# Mutational analysis of a nanobody designed against a Macrococcus DUF1033 protein

The starting design was a 122-residue nanobody (VHH) that rested against a DUF1033 family protein from Macrococcus, mainly through CDR2.

Target sequence: MFQIKIMRADYEGWWLFEDWQEKVVLTKTFETRAEFMAGYQKQLIDLRQQYPNEVIGKYNIHAFYKNCELEFCEECDEDVQIYHSVIPLENGDVLQDGKLCKCIN

Starting binder sequence: QVQLQESGGGLVQAGGSLRLSCAKSGRTPRFYIMGWFRQAPGKEREFVAAIMSSGSGANYADSVKGRFTILRDKGMNTAYLQMNSLEPEDTAVYYCAAISPGHRGLLGLAFWGQGTQVTVSS

Predicted starting complex, target first:
């Protein structure tokens, strides 16, 4: 079973901090690897149409942002950037080696 | 200018414990992540643990989960790494890093300390 989880957080999704699953706003589930790979690529394309900025980090995880989408961080005493990250999973585990595609950063 | 100073390293027997400290000084409005990395002789620097300034918690490399705990003080001026059940494979120079939000994930801007040696004897 394959999944894509979209998370909205004040950090890039590749950090996978303890609360990352609490930041998930959308989950898509796929039965086959082929359906998952097509859905994953479509998700990246759709986000590129919505967000002008894209960064790629650990585990080849993509994060998207708009410069003006900020939230105040009381512990930081400043506004911090909001990121929308695409987390790929197989059988409940984050795919950590970037097998889906080889992206250049 | 950000300054990071590690302390608490040393020689310890296998199964023992150490607590590393990293003090951040200087004006920094945007360091929301502090972390620990390590480098053994002849190897690449590797991720050990990181913690957010917010309530998002921490993350650990698989090799240290359950044995190491990263902690921070209020304001993220000091981070700690509690290292329990140490193994000879944990021998390395341990580096503290402070990571600014919004920089690129693969080439992100990080500030590094000078490192502190941890040696675990069998």
């Amino acid at each position: 079973m394959f999944q894509i989880k979209i998370m909205r957080a004040d950090y890039e999704g590749w950090w996978l901090f303890e609360d990352w699953q609490e930041k998930v706003v959308l989950t898509k589930t796929f039965e086959t690897r082929a359906e998952f790979m097509a859905g994953y690529q479509k998700q990246l394309i759709d986000l590129r149409q919505q967000y002008p900025n894209e960064v790629i980090g650990k585990y080849n995880i993509h994060a998207f942002y708009k410069n003006c989408e900020l939230e105040f961080c009381e512990e930081c005493d400043e506004d911090v950037q909001i990121y929308h990250s695409v987390i790929p999973l197989e059988n409940g585990d984050v795919l950590q080696d970037g097998k889906l595609c080889k992206c250049i950063n | 200018q950000v300054q990071l100073q590690e302390s608490g390293g040393g020689l310890v027997q296998a199964g023992g414990s150490l607590r590393l400290s990293c003090a951040k000084s200087g004006r920094t409005p945007r360091f929301y992540i502090m972390g620990w990395f390590r480098q053994a002789p002849g190897k690449e620097r590797e991720f050990v643990a990181a913690i957010m300034s917010s309530g998002s918690g921490a993350n650990y490399a698989d090799s240290v989960k359950g044995r190491f705990t990263i902690l921070r003080d209020k304001g993220m001026n000091t981070a700690y790494l509690q290292m329990n059940s140490l193994e000879p494979e944990d021998t390395a120079v341990y580096y503290c890093a402070a990571i600014s939000p919004g920089h690129r994930g693969l080439l992100g801007l990080a500030f590094w300390g000078q490192g502190t040696q941890v040696t675990v004897s069998s």

Residues are numbered sequentially along each chain and belong to the binder unless assigned to the target. Ile33 (CDR1), Ala50 and Met52 (CDR2) and Ile99 (CDR3) covered an aromatic patch formed by target Tyr11, Trp15 and Phe17. Alongside, CDR2 residues Ser56, Ala58 and Asn59 hydrogen-bonded to the target segment from Trp15 to Asp19. All structures and binding effects were computed rather than measured.

## 1. R30Y+S56Y

Arg30 (CDR1) had no stable contact, whereas Ser56 lay against target Phe17 and hydrogen-bonded to target Glu18 and Asp19. When introduced into this binder, R30Y+S56Y was predicted to impair binding. No reliable complex emerged, possibly because tyrosine was too bulky for the close backbone pairing at position 56.

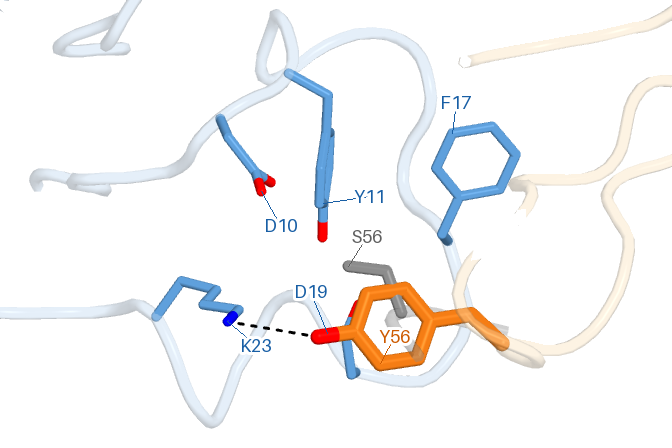
S56Y near target Phe17 and Asp19, with the old side chain gray, the new one orange and target residues blue. Here and below, any dashes link polar atoms that lie close in one sampled model; the discussion ignores those that don't recur across predictions.

## 2. S56N+I99V

This design altered Ser56 together with Ile99, which contacted target Trp15. Adding S56N+I99V was expected to make binding weaker. The binder could not be placed with confidence; asparagine may have disturbed the serine's hydrogen bonds, or the shorter valine may have covered less of the tryptophan.

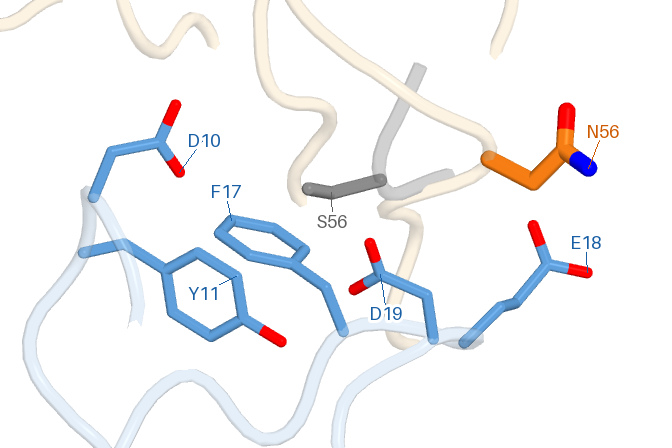
S56N, overlaid on the parent's pose, near target Phe17, Glu18 and Asp19.

## 3. I33Y+G102D

Ile33 rested on target Trp15 and Phe17, while Gly102 (CDR3) grazed target Tyr83. Introducing I33Y+G102D was predicted to lower binding sharply. No dependable pose was obtained. Tyrosine may have crowded the aromatic patch, and aspartate may have been repelled by the acidic target surface.

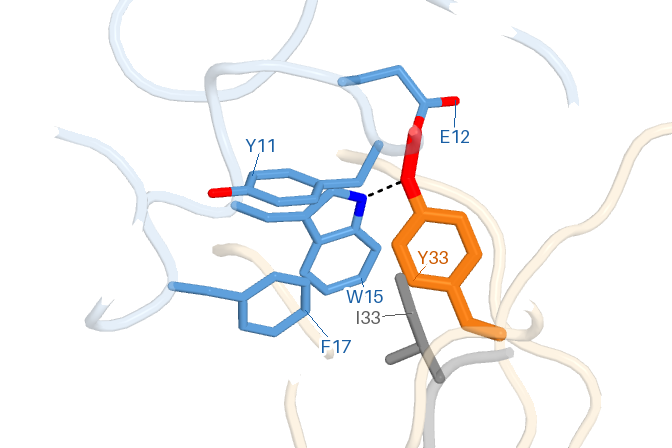
I33Y beside target Trp15 and Phe17.

## 4. Y32F+S53V

Tyr32 (CDR1) and Ser53 (CDR2) made marginal contact with target Asp10 and Glu75, respectively. By the model's reckoning, the Y32F+S53V variant was about as good a binder as the parent sequence, which was retained. Phe32 had no persistent contact and Val53 still only brushed target Glu75, suggesting that neither position contributed much in this background.

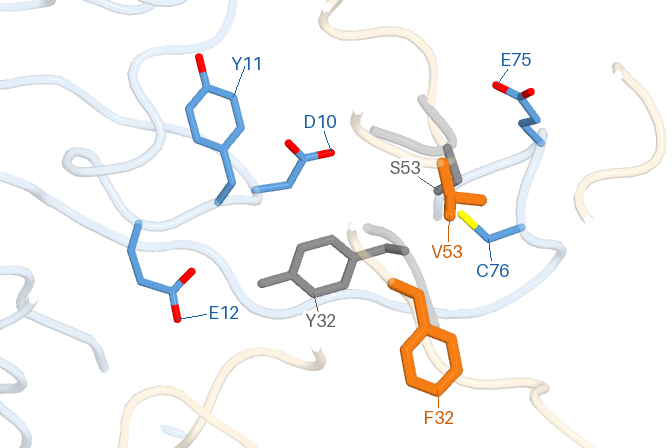
Y32F and S53V near target Asp10 and Glu75.

## 5. Y32Q+G57V+N59H

Tyr32 skimmed target Asp10, and Gly57 (CDR2) skimmed target Phe17 and Glu18. Asn59 hydrogen-bonded to the target Trp15 backbone and lay against target Leu16 and Phe17. In silico, the variant's affinity declined steeply relative to the parent sequence. Its placement was uncertain, but larger residues at 57 and 59 could have disrupted the close fit of CDR2.

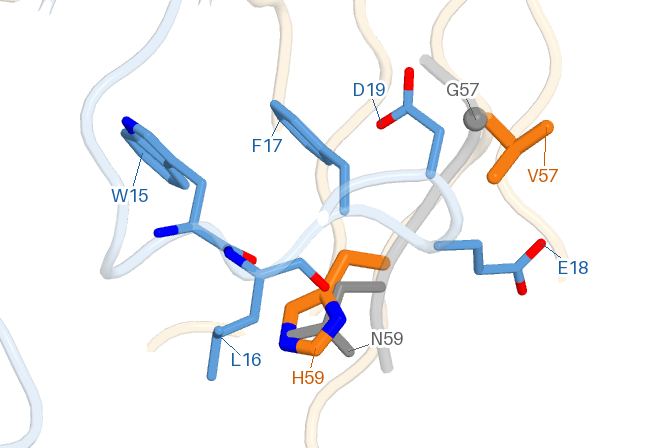
N59H and G57V along target Trp15 to Asp19.

## 6. S54T+G102L

Ser54 (CDR2) formed a backbone hydrogen bond to target Glu75, and Gly102 scarcely reached target Tyr83. When introduced into this binder, S54T+G102L had no appreciable effect on predicted binding and was not kept. Thr54 lost the hydrogen bond, Leu102 grazed target Asp79, and Arg104 (CDR3) settled against target Tyr65, so losses and gains may have balanced.

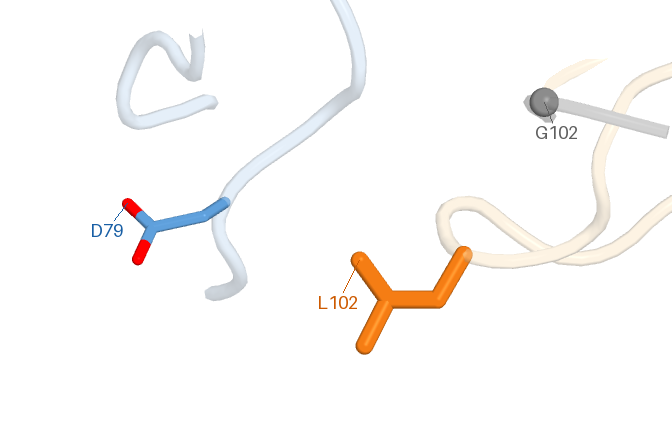
G102L near target Asp79, with the parent overlaid on the new pose.

## 7. M52I+L106R

Met52 sat against target Tyr11 and Phe17, while Leu106 (CDR3) lacked a stable contact. Adding M52I+L106R was expected to make binding tighter, and this design became the parent sequence. Ile52 kept both aromatic partners, Arg106 remained unengaged, and Ser54 gained a hydrogen bond to target Asp10. The more rigid, β-branched isoleucine may have seated CDR2 better, although neither mutation was tested alone.

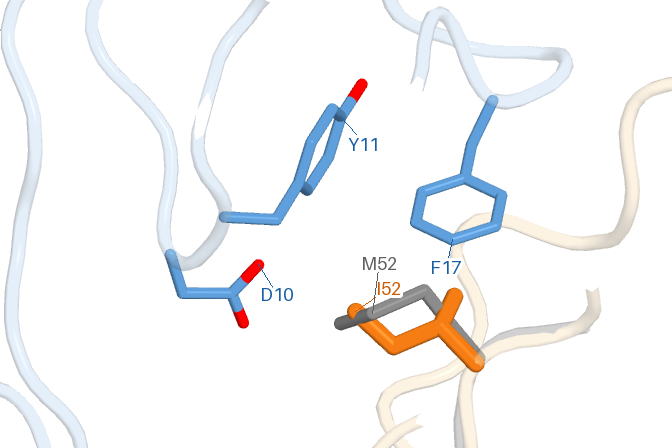
M52I with target Asp10, Tyr11 and Phe17.

## 8. I33P+L107Y

Ile33 contacted target Trp15 and Phe17, and Leu107 (CDR3) lay against target Tyr65 and Tyr83. Introducing I33P+L107Y was predicted to lower binding greatly. No convincing pose was found. Proline could have distorted the backbone and reduced hydrophobic contact, or tyrosine may have been too large at 107.

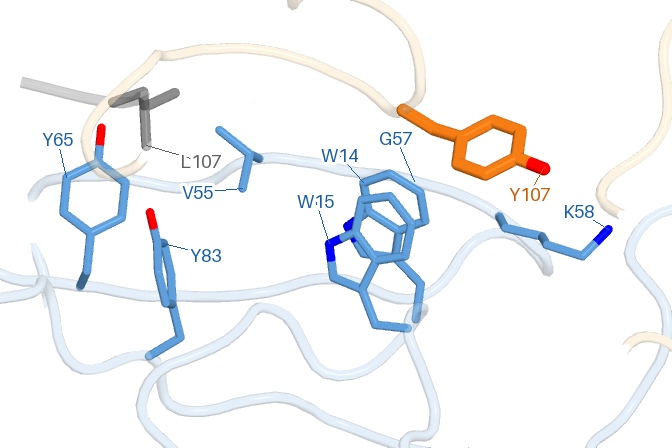
L107Y, overlaid on the parent's pose, near target Trp15, Tyr65 and Tyr83.

## 9. S54G+S56H+N59D

All three original residues hydrogen-bonded to the target: Ser54 to its Asp10, Ser56 to its Glu18 and Asp19, and Asn59 to its Trp15 backbone. By the model's reckoning, this variant was a much weaker binder than the parent sequence. The interface was unresolved, plausibly because the mutations together dismantled the polar network of CDR2 and added negative charge near acidic residues.

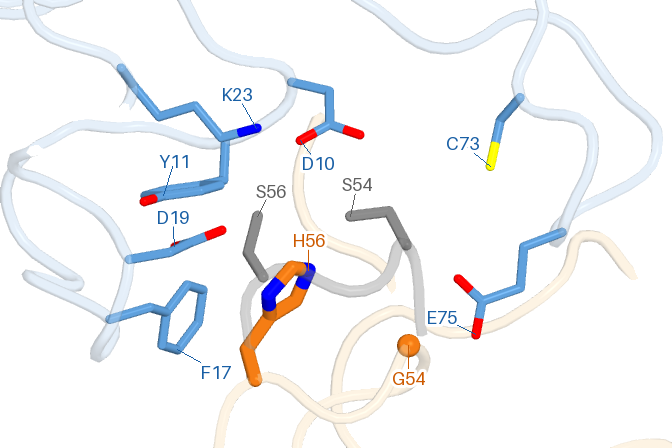
S56H and S54G near target Asp10, Phe17 and Asp19.

## 10. Y32S+S54Y

In this parent, Tyr32 hydrogen-bonded to the backbone and side chain of target Asp10 and leaned on target Cys76 and Val80. Ser54 bonded to the same aspartate. In silico, the variant's affinity fell far below that of the parent sequence. There was no trustworthy pose, but shrinking one residue and enlarging the other may have broken both links to target Asp10.

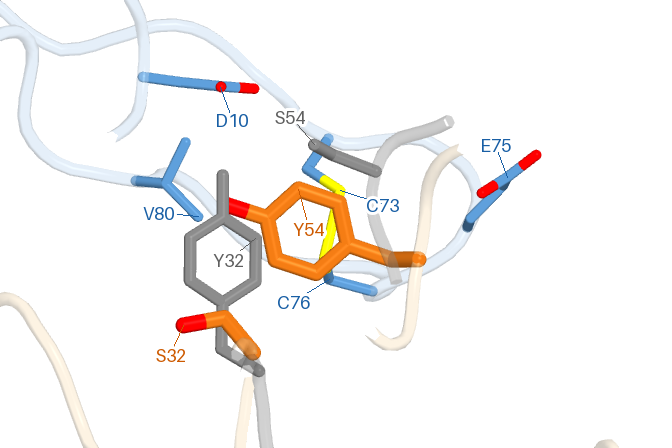
S54Y and Y32S, overlaid on the parent's pose, near target Asp10, Cys76 and Val80.

## 11. Y32K+G102L

Tyr32 engaged target Asp10, Cys76 and Val80, while Gly102 lightly touched target Asp79 to Gln81. When introduced into this binder, Y32K+G102L left predicted binding about the same and was not carried forward. Lys32 kept the bond to the target Asp10 backbone and the contacts with target Cys76 and Val80, but lost the carboxylate bond. Leu102 met target Glu78 to Val80, and His103 and Arg104 gained contacts, perhaps compensating.

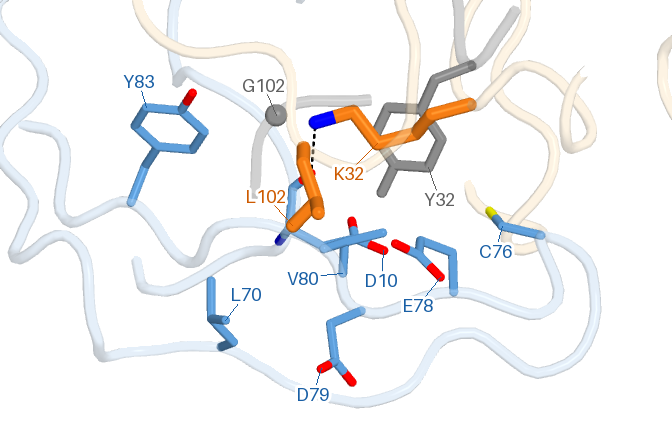
Y32K and G102L with target Asp10, Cys76 and Glu78 to Val80.

## 12. I52L+P101V+R104S

Ile52 contacted target Tyr11 and Phe17. In CDR3, Pro101 rested on target Glu78 and Val80, and Arg104 brushed target Asn67. Adding I52L+P101V+R104S was expected to weaken binding. Leu52 retained both aromatic contacts, but Val101 and Ser104 had no stable partners, and Ser56 lost its contact with target Phe17 and backbone bond to target Glu18. Loosening of either loop could account for the result.

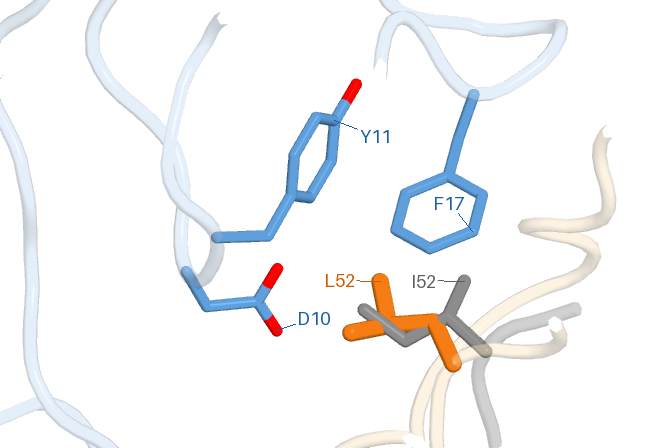
I52L beside target Tyr11 and Phe17.

## 13. P101A+G102R

Pro101 lay against target Glu78 and Val80, while Gly102 only skirted target Asp79 to Gln81. Introducing P101A+G102R was predicted to raise binding, and both mutations joined the parent sequence. Ala101 still touched target Glu78, Arg102 formed a salt bridge with that glutamate, and Arg30 gained a hydrogen bond to the target Cys76 backbone. Charge complementarity is a plausible explanation, consistent with the neutral Leu102 designs and the unfavorable Asp102 design, although all carried other mutations.

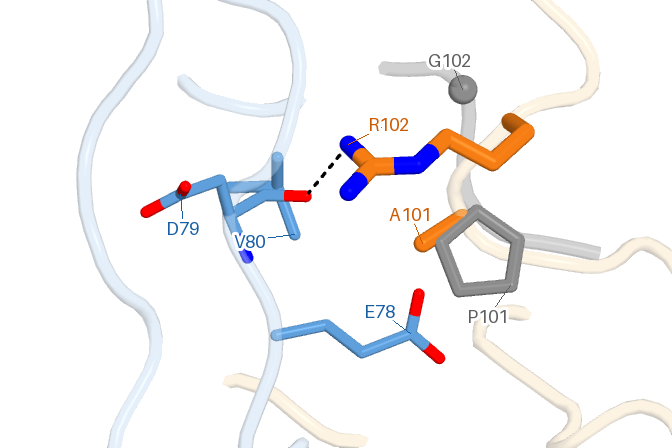
P101A and G102R with target Glu78, Asp79 and Val80.

## 14. Y32H+H103R+L107G

Tyr32 hydrogen-bonded to target Asp10, His103 (CDR3) hydrogen-bonded to target Glu12, and Leu107 now contacted target Trp15. By the model's reckoning, this variant was a stronger binder than the parent sequence, which it replaced. His32 preserved both bonds to target Asp10, while Arg103 formed a salt bridge with target Glu12 and lay against target Tyr83. These gains may have outweighed the marginal contacts of Gly107 and two lost interactions, Ser56 with target Tyr11 and Gly105 with target Tyr83.

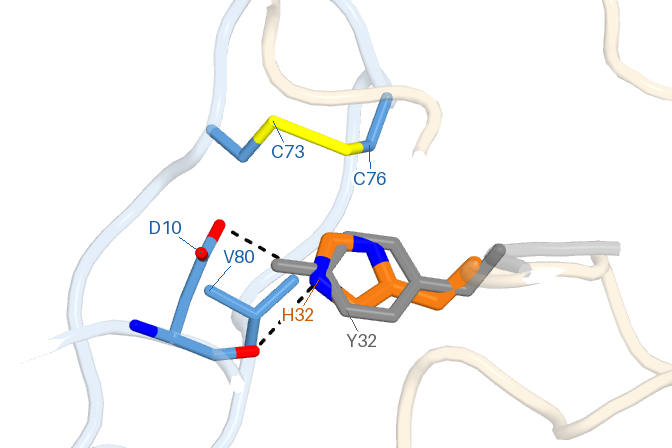
Y32H with target Asp10, Cys76 and Val80.

## 15. A101K+G105M+R106F

Within CDR3, Ala101 contacted target Glu78, Gly105 made a backbone hydrogen bond to target Tyr65, and Arg106 grazed target Val55 and Tyr65. In silico, the variant's affinity declined relative to the parent sequence. None of the new residues held a steady contact, although Arg30 gained a salt bridge with target Glu78. Added bulk at 101 and 105 may have displaced the loop.

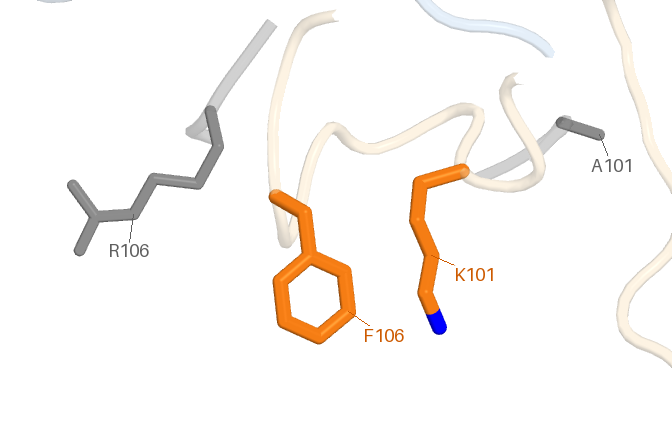
A101K and R106F, with the parent overlaid on the new pose and no target residue close enough to draw.

## 16. I33L+S54D

Ile33 sat against target Trp15 and Phe17, and Ser54 hydrogen-bonded to target Asp10. When introduced into this binder, I33L+S54D was predicted to impair binding severely. Leu33 kept both aromatic contacts, whereas Asp54 placed a negative charge beside target Asp10. Repulsion in place of a hydrogen bond seems the likelier cause, though a contribution from Leu33 cannot be excluded.

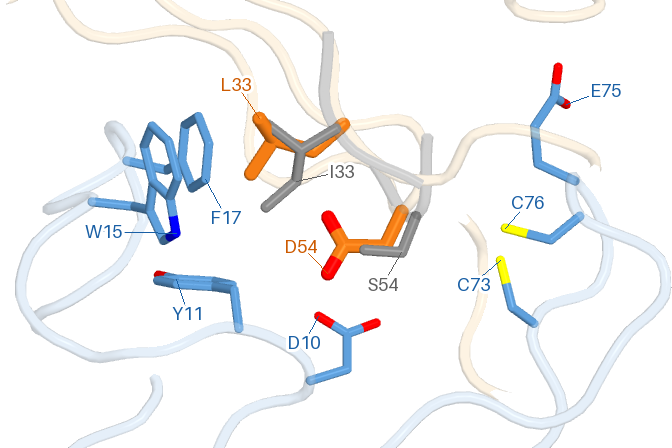
I33L and S54D with target Asp10, Trp15 and Phe17.

## Final design and interface preferences

Design 14 was the best overall, carrying Y32H+M52I+P101A+G102R+H103R+L106R+L107G. It was predicted to bind far better than the starting design, with moderate confidence in the modelled interface.

Final binder sequence: QVQLQESGGGLVQAGGSLRLSCAKSGRTPRFHIMGWFRQAPGKEREFVAAIISSGSGANYADSVKGRFTILRDKGMNTAYLQMNSLEPEDTAVYYCAAISARRRGRGGLAFWGQGTQVTVSS

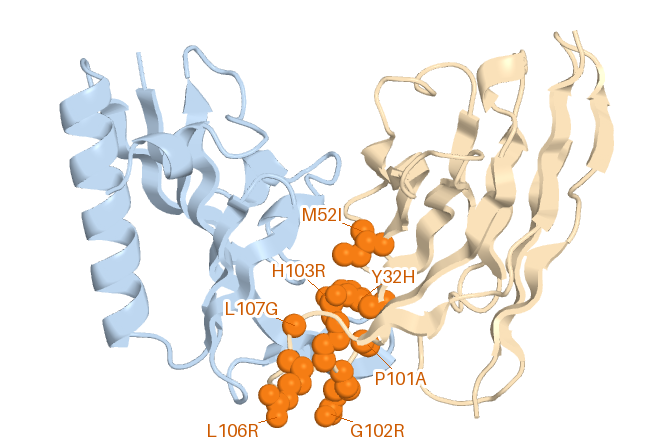
The final complex, with the target pale blue, the binder pale orange and side chains that differ from the start as orange spheres.

The predictions favored compact aliphatic residues (Ile33, Ala50, Ile52 and Ile99) over target Tyr11, Trp15 and Phe17. Around that core they favored small CDR2 residues that sustain hydrogen bonds: Ser54 to target Asp10, Ser56 and Ala58 to the target Glu18 backbone, and Asn59 to the target Trp15 backbone. Position 32 suited a hydrogen-bond donor large enough to reach target Asp10, Cys76 and Val80. In CDR3, the preferred arrangement placed Arg102 by target Glu78 and Asp79, and Arg103 by target Glu12, with small residues at 101 and 105.

The predictions argued against acidic residues at 54, 59 or 102, larger side chains at 56 or 57, an aromatic ring at 54, and replacement of Ile33. Because every design combined mutations, these preferences for individual positions remain inferences.